The target is the alpha-D-phosphohexomutase C-terminal domain-containing protein from Haloplanus rallus, and the binder is a nanobody.

Target sequence: MWPAETLCPDGPLAACKLAELVATNGPLADLVAEIPTYPIRRQNIEVAAPEKATLIDRVASLVTERYDASSITTLDGVRIETETGWMLIRASGTQPLVRLTAEARTDDDVERLLAEAENLVATARSEE
Starting binder sequence: QVQLQESGGGLVQAGGSLRLSCAASERTRSIFAVGWFRQAPGREREFLAQIYWASGRAYYAESVKDRTTISRDNAKNTVYLEMNNLNADDTGIYFCAAALGSTTDSEEDYDYWGQGTQVTVSS

Predicted structure:
């Protein structure tokens, strides 16, 4: 009846890991190095203001043809979850640009997701 | 249905250069990316370079990036591979391949393959 290893079975994993590490490890600097951080990056593509909404609609259409429906969200722009992370293609509310955002476990995977998102936008523009 | 045709292979002197072409016969709007691979005798096929069809962004294998350029001419539906400073280890069959889907993480993500073109580097 003493499951010390299951203090937070469904709670925030990071909080449970930090508590466990403090109990078993040394200085806080070493413990902070154990907390994972995931790179996230953004890229802008210049798009004339009146064309932004049409471009996002075209991107949404392309994405539904190429990705699993369960990986796609279209509430605010187009968000796609992949095996390596996620990417978001969204029109800026105030500026003449479309914003690409990607997050993944590694810098290389972020750059690949951004390149993929860039290609989706370029494809949507060339099919007009 | 995408058909790919490589050309430009043949015999090349060590220290020389090659320029390969990969012509896509039709349906280019369905292509997401084109890659180049090679297979040396007795070795597994290895990735060399990829180019995204619409954006033109290129990606290179670390082992060849210093001497390799991939490019495209969308008007001709053709992708090119240039490689300089060739040596005997560059001998093999060179393939182009097209990915229609969104991922290009591995060779299994490429849906259509050309027949390959032989490159032989002599001293």
């Amino acid at each position: 009846m003493w499951p010390a290893e299951t203090l937070c079975p469904d709670g925030p994993l990071a909080a449970c890991k930090l508590a466990e590490l403090v109990a078993t490890n040394g200085p806080l600097a070493d413990l902070v190095a154990e907390i994972p951080t995931y790179p996230i990056r953004r890229q802008n593509i210049e798009v004339a203001a009146p064309e932004k909404a049409t471009l996002i609609d075209r991107v949404a259409s392309l994405v539904t043809e190429r990705y699993d429906a369960s990986s796609i969200t279209t509430l605010d722009g187009v968000r796609i979850e992949t095996e390596t992370g996620w990417m978001l293609i969204r029109a800026s509310g105030t500026q003449p640009l479309v914003r690409l955002t990607a997050e993944a476990r590694t810098d290389d995977d972020v750059e690949r997701l951004l390149a993929e998102a860039e290609n989706l936008v370029a494809t949507a523009r060339s099919e007009e | 249905q995408v058909q790919l045709q490589e050309s430009g292979g043949g015999l090349v002197q060590a220290g020389g250069s090659l320029r390969l072409s990969c012509a896509a016969s039709e349906r280019t709007r369905s292509i997401f990316a084109v890659g180049w691979f090679r297979q040396a005798p007795g070795r597994e096929r290895e990735f060399l370079a990829q180019i995204y069809w619409a954006s033109g962004r290129a990606y290179y294998a670390e082992s060849v990036k210093d001497r390799t350029t991939i490019s495209r001419d969308n008007a001709k539906n053709t992708v090119y591979l240039e490689m300089n400073n060739l040596n005997a280890d560059d001998t093999g069959i060179y393939f182009c391949a097209a990915a229609l889907g969104s991922t290009t993480d591995s060779e299994e993500d490429y849906d259509y393959w050309g027949q390959g073109t032989q490159v032989t580097v002599s001293s």

Every structure here is computed, and every outcome is a predicted change in binding, not a measured one. Residues are numbered sequentially along each chain shown, not by an antibody scheme.

The first design makes two swaps in CDR2 of the starting binder, Tyr52→Asn/Tyr59→Asp. Tyr52 lies against the target's Ala115 and Asn119, and Tyr59 rests on the target's Arg112, all three on helices. The predicted effect is strongly negative, and the starting binder remains the running best. With both swaps in place, the model offers no pose that can be trusted, so there are no new contacts to read. A likely reason is the loss of two broad aromatic side chains at once. Asp59 could in principle attract Arg112 by charge, but that doesn't rescue the pair.

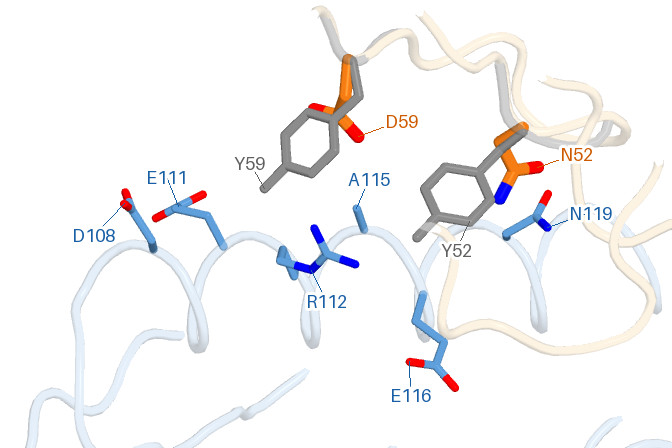
Tyr52→Asn/Tyr59→Asp laid onto the earlier design's pose, with the old side chains in gray, the new ones in orange, and target residues including Arg112, Ala115 and Asn119 in blue. Dashes in these pictures mark polar contacts in a single prediction; the text follows the consensus of the predictions, so the two can differ.

The next design pairs a CDR1 swap with a CDR2 swap, Ser30→Pro/Arg57→Lys. Ser30 only grazes the target's Arg66. Arg57 does more, lying on the target's Ala115 and forming a salt bridge with its Glu118. Together the swaps are predicted to impair binding, so the starting binder stays in place. Neither new residue has a reliable placement. Lysine keeps the positive charge of arginine, so charge alone may not be enough at position 57, though Pro30 could equally be at fault.

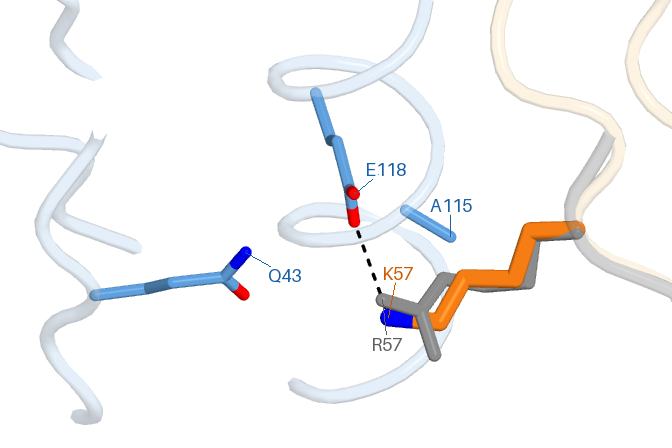
Arg57→Lys in close-up, with the target's Gln43, Ala115 and Glu118.

Now CDR1 and CDR3 change together, Phe32→Val/Ser102→His. Phe32 packs against the target's Glu116, Asn119 and Leu120, and its backbone hydrogen-bonds to Asn119. Ser102 sits on the target's Tyr67, in a loop. Predicted affinity rises, and both swaps carry forward into a new running best. Val32 keeps the backbone bond to Asn119 but now leans on Arg66. His102 packs on the target's Thr82 and Glu116 and hydrogen-bonds to Thr84 and Glu116. Elsewhere, the binder's Gln50 gains a hydrogen bond to Arg112 and its Thr104 comes to rest on Glu83, while its Asp109 ends up near Glu83, a like charge. Histidine is larger than serine and still polar, which may suit this polar patch, but the pair alone can't say which swap matters.

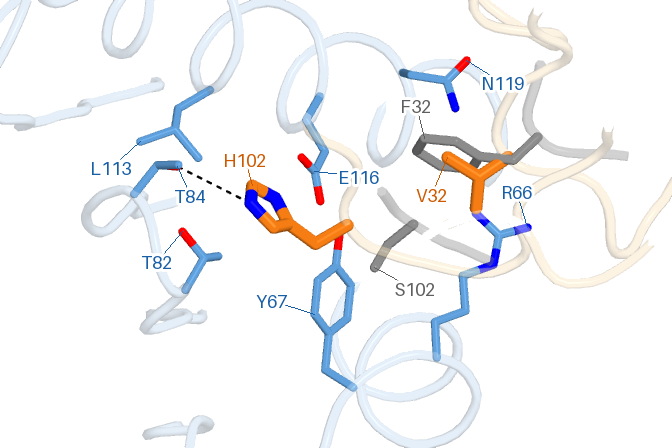
Phe32→Val/Ser102→His in close-up, with target residues including Arg66, Thr82, Thr84, Glu116 and Asn119.

The following design tests one half of that pair by reversing it, His102→Ser, with Val32 left in place. His102 holds the contacts with Thr82, Thr84 and Glu116 just described. Predicted affinity falls, and His102 stays. Ser102 keeps a hydrogen bond to Glu116 and adds one to Tyr67, but the packing is gone. The binder's Gln50 and Thr104 also lose their contacts with Arg112 and Glu83, and a new salt bridge from its Arg29 to the target's Glu65 doesn't make up for it. In the Val32 background, then, histidine is favored over serine, probably because the smaller side chain covers less of the surface.

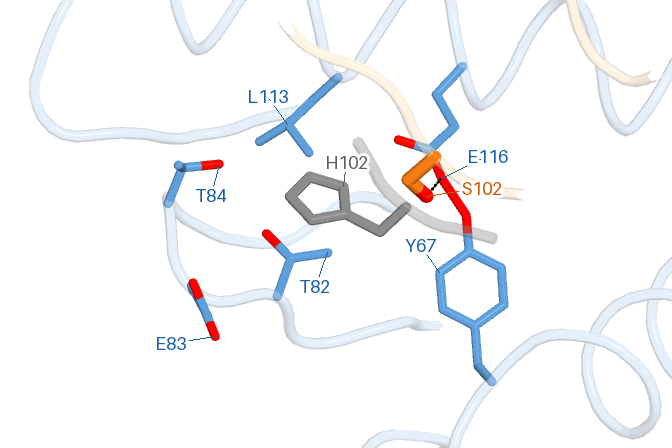
His102→Ser in close-up, with target residues including Tyr67, Thr82, Thr84 and Glu116.

A single CDR3 swap comes next, Leu100→Pro. Leu100 has only a marginal contact with the target's Arg66. The predicted effect is neutral, and the running best keeps its leucine. Pro100 makes the same slight contact, which fits a side chain that contributes little here.

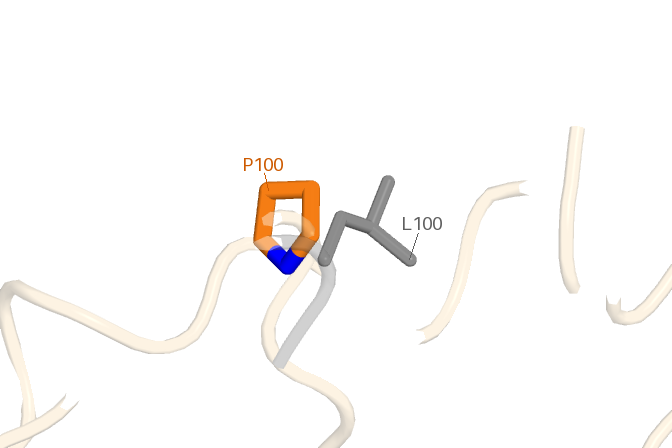
Leu100→Pro in close-up, with no target residue near enough to be drawn.

Tyr52→Arg/Gly101→Leu changes CDR2 and CDR3 together. In the running best, the side chain of Tyr52 hydrogen-bonds to the backbone of Arg112 and packs on Ala115, Glu116 and Asn119. Gly101 lightly touches Arg66, Tyr67 and Glu116. The swaps are predicted to impair binding severely, and neither is kept. No dependable pose emerges. Arginine could be drawn to Glu116 by charge, but it lacks tyrosine's aromatic ring; the bulk added at position 101 is an equally possible cause.

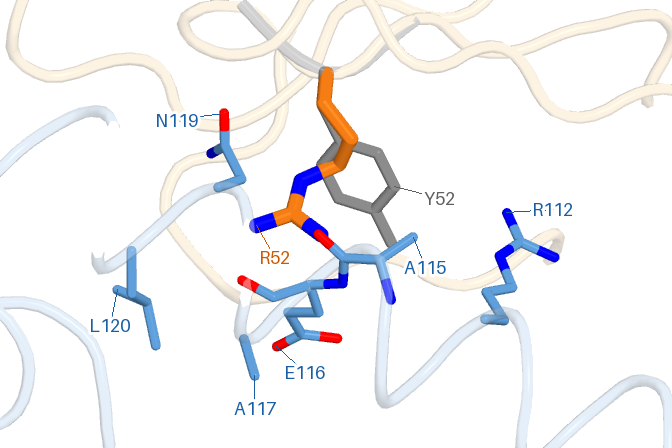
Tyr52→Arg laid onto the earlier design's pose, with target residues including Arg112, Ala115, Glu116 and Asn119.

Two CDR3 positions change in Gly101→Met/Tyr110→Phe. Gly101 has the light contacts already noted, and Tyr110 brushes Arg112. Predicted affinity drops steeply, so the running best is unchanged. Again the model can't place the binder with confidence. Phenylalanine differs from tyrosine only by a hydroxyl group, while methionine adds a whole side chain where glycine has none, so crowding at 101 is a reasonable suspicion, not a finding.

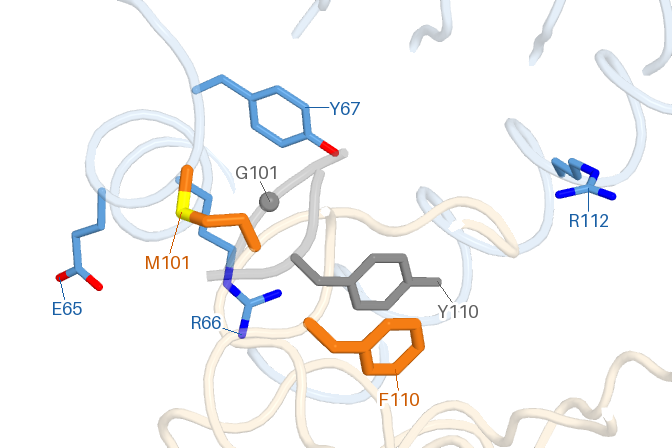
Gly101→Met/Tyr110→Phe in close-up, with the target's Glu65, Arg66, Tyr67 and Arg112.

Leu100→Pro returns with a partner, Thr104→Ile. Thr104 packs on the target's Glu83 and hydrogen-bonds to Arg112 through its backbone. The predicted effect is strongly negative, and both swaps are dropped. No credible pose remains. Since Leu100→Pro is neutral by itself, suspicion falls on Thr104→Ile, perhaps because a greasy side chain sits poorly beside a charged glutamate.

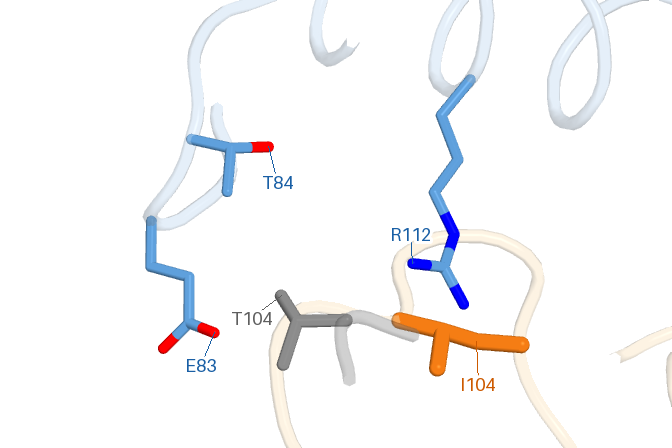
Thr104→Ile laid onto the earlier design's pose, with the target's Glu83, Thr84 and Arg112.

Position 104 changes again in Tyr59→Ser/Thr104→Ala. Tyr59 packs on Arg112, and Thr104 has the contacts just given. This pair, too, is predicted to impair binding badly, and the running best holds. The interface can't be modelled reliably. Both new side chains are smaller, so lost contact with Arg112 and Glu83 is a plausible cause, but the two swaps can't be separated.

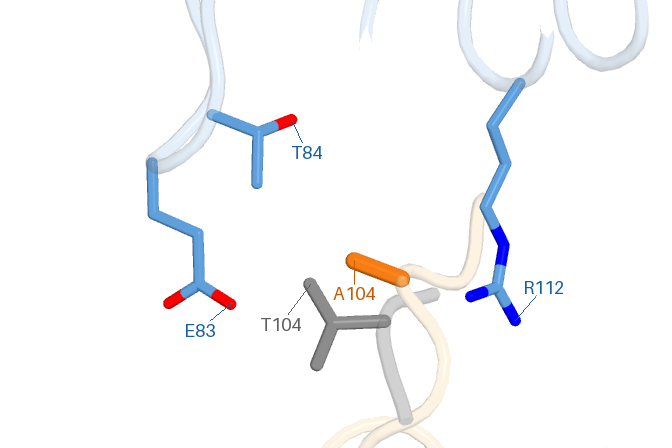
Thr104→Ala laid onto the earlier design's pose, with the target's Glu83, Thr84 and Arg112.

Tyr52→Ser is tried alone. The tyrosine still bonds to the backbone of Arg112 and covers Ala115, Glu116 and Asn119. Predicted affinity falls sharply, and Tyr52 stays. There is no trustworthy pose for Ser52. Because nothing else changes, this design ties the large loss to position 52 itself. Serine can still form hydrogen bonds, so the missing aromatic bulk is the likelier reason.

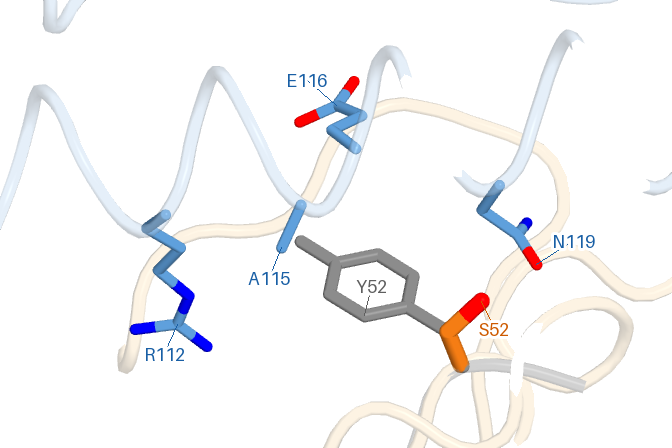
Tyr52→Ser laid onto the earlier design's pose, with the target's Arg112, Ala115, Glu116 and Asn119.

CDR3 is altered twice in Leu100→Glu/Tyr110→Leu. Leu100 grazes Arg66 and Tyr110 grazes Arg112, both lightly. The predicted effect is negative by a wide margin, and neither swap is carried forward. The pose is lost as well. The faint starting contacts don't explain so large a drop, and a glutamate near Arg66 might even be expected to help.

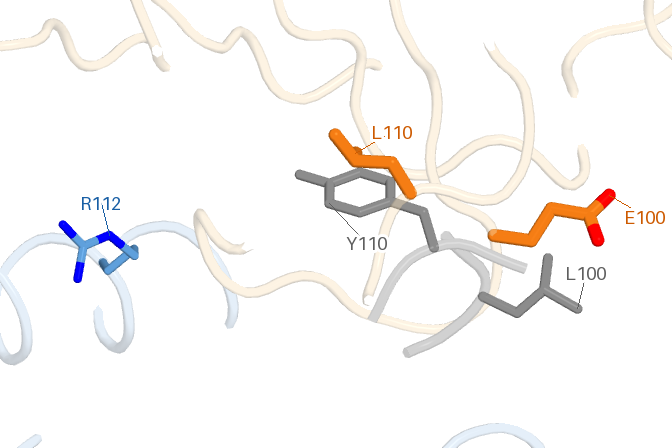
Leu100→Glu/Tyr110→Leu in close-up, with the target's Arg112.

The next design joins CDR2 and CDR3, Tyr59→His/Ser106→Arg. Tyr59 packs on Arg112, while Ser106 has no steady contact with the target. The pair is predicted to improve binding, and both swaps enter the running best. His59 still packs on Arg112 and adds a hydrogen bond to it. Arg106 forms a salt bridge with Glu83, although Thr104 no longer packs there. Opposite charges at Glu83 offer a likely reason, but the two swaps are never tested apart.

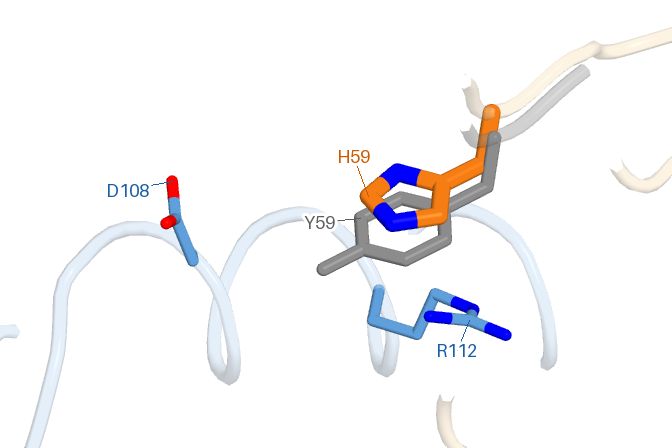
Tyr59→His in close-up, with the target's Asp108 and Arg112.

Ser55→Tyr follows in CDR2. Ser55 packs on Glu118 and Asn119, with a backbone hydrogen bond to Asn119. Predicted affinity falls by a large amount, and serine stays. Yet Tyr55 keeps all of those contacts, also packs on Ala115, and hydrogen-bonds to Glu118. The binder's Arg57 shifts its salt bridge from Glu118 to Glu111. The contacts listed don't explain the size of the loss.

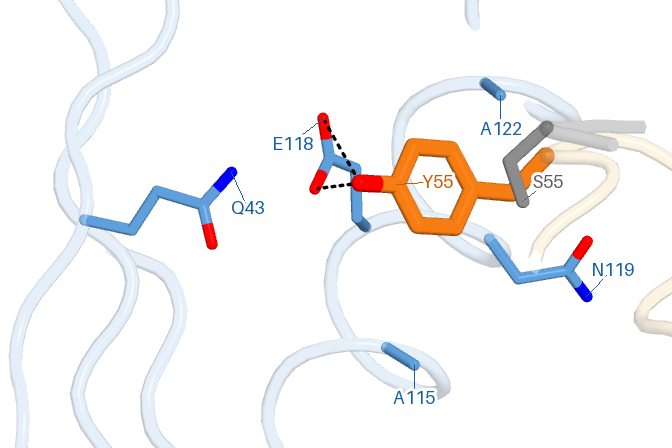
Ser55→Tyr in close-up, with the target's Gln43, Ala115, Glu118, Asn119 and Ala122.

Position 55 goes the other way in Ser55→Gly/Asp109→Asn. Ser55 has the contacts just described, and Asp109 sits near the like-charged Glu83. The two swaps together are predicted to impair binding greatly, and the running best is kept. Gly55 retains the backbone bond to Asn119 but loses the packing, and Asn109 just reaches Glu83. Removing a like charge should ease repulsion, so the lost packing at 55 is the readier explanation, though unproven.

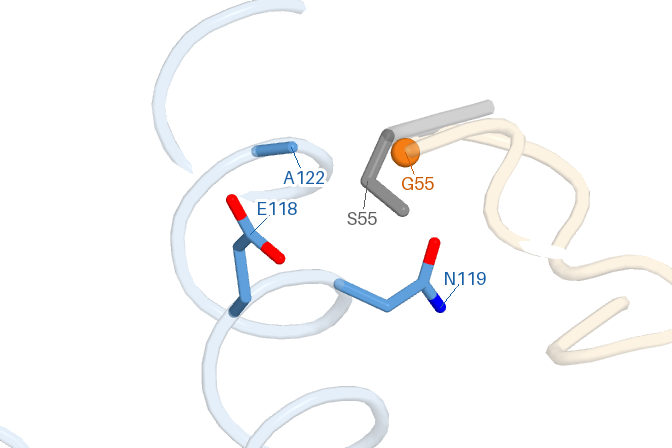
Ser55→Gly in close-up, with the target's Glu118, Asn119 and Ala122.

Position 32 is revisited with Val32→Leu. Val32 packs on Arg66 and hydrogen-bonds to Asn119 through its backbone. Predicted affinity rises, and Leu32 joins the running best. It keeps the backbone bond and now packs on Leu120 and Thr123. The backbones of the binder's Ser30 and Leu100 both gain hydrogen bonds to Arg66, and His102 also packs on Tyr67. In exchange, His59 loses its hydrogen bond to Arg112, His102 its bond to Thr84, and Arg106 its salt bridge with Glu83. The longer greasy side chain probably meets Leu120 better than valine does.

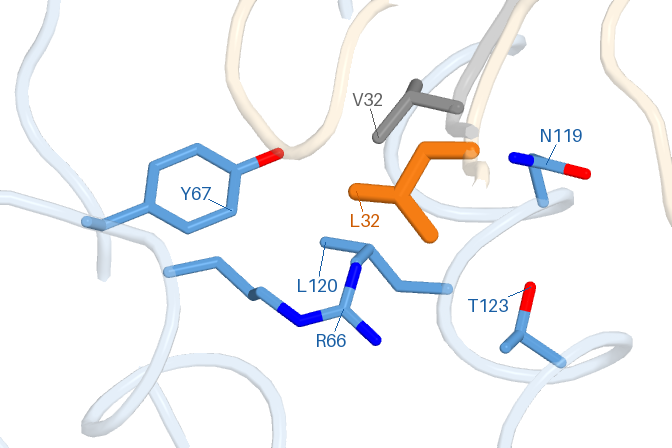
Val32→Leu in close-up, with the target's Arg66, Tyr67, Asn119, Leu120 and Thr123.

That running best is the overall best. It carries Phe32→Leu, Tyr59→His, Ser102→His and Ser106→Arg, and its predicted affinity is far above that of the starting binder.

Final binder sequence: QVQLQESGGGLVQAGGSLRLSCAASERTRSILAVGWFRQAPGREREFLAQIYWASGRAHYAESVKDRTTISRDNAKNTVYLEMNNLNADDTGIYFCAAALGHTTDREEDYDYWGQGTQVTVSS

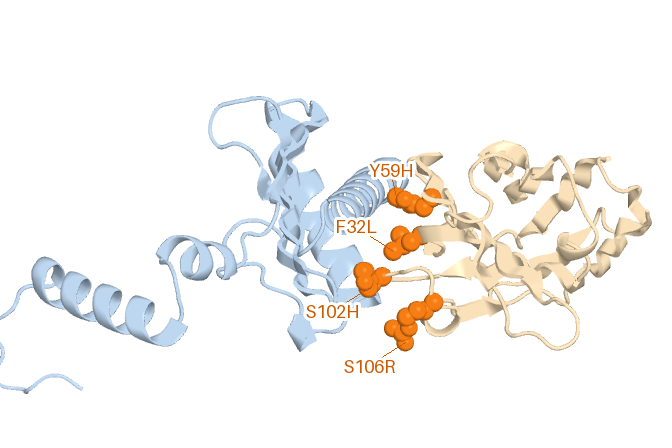
The whole final complex, with the target in pale blue, the binder in pale orange, and the side chains that differ from the start as orange spheres.

What the predictions favor is a binder that fits a mostly helical surface studded with charge. Position 52 wants tyrosine, whose ring covers Ala115, Glu116 and Asn119; serine alone is costly there, and the designs with asparagine or arginine fail too. Position 32 wants a greasy side chain that reaches Leu120 and Thr123, with leucine favored over valine. Position 102 wants a polar side chain with some size, since histidine does better than serine beside Thr82 and Glu116.

Position 55 is best left as serine: tyrosine is predicted to be much worse, and glycine fails in company with another swap. Arg57 pairs with Glu118, and the one design with lysine there does worse, though it also changes position 30. At 59, histidine packs on Arg112 and arrives in an improved design, but its share of the gain is unknown. The same doubt covers Arg106, whose salt bridge with Glu83 is absent from the final model.

In CDR3, Thr104 is best kept, as both designs that change it fail, and the neutral result for Pro100 alone makes isoleucine at 104 the likely culprit in one of them. Bulk at Gly101 and changes at Tyr110 appear only in failed pairs, so they call for caution, not a firm rule. Asp105 is never varied, but its salt bridge with Arg112 in the starting and final models is a sensible one to keep.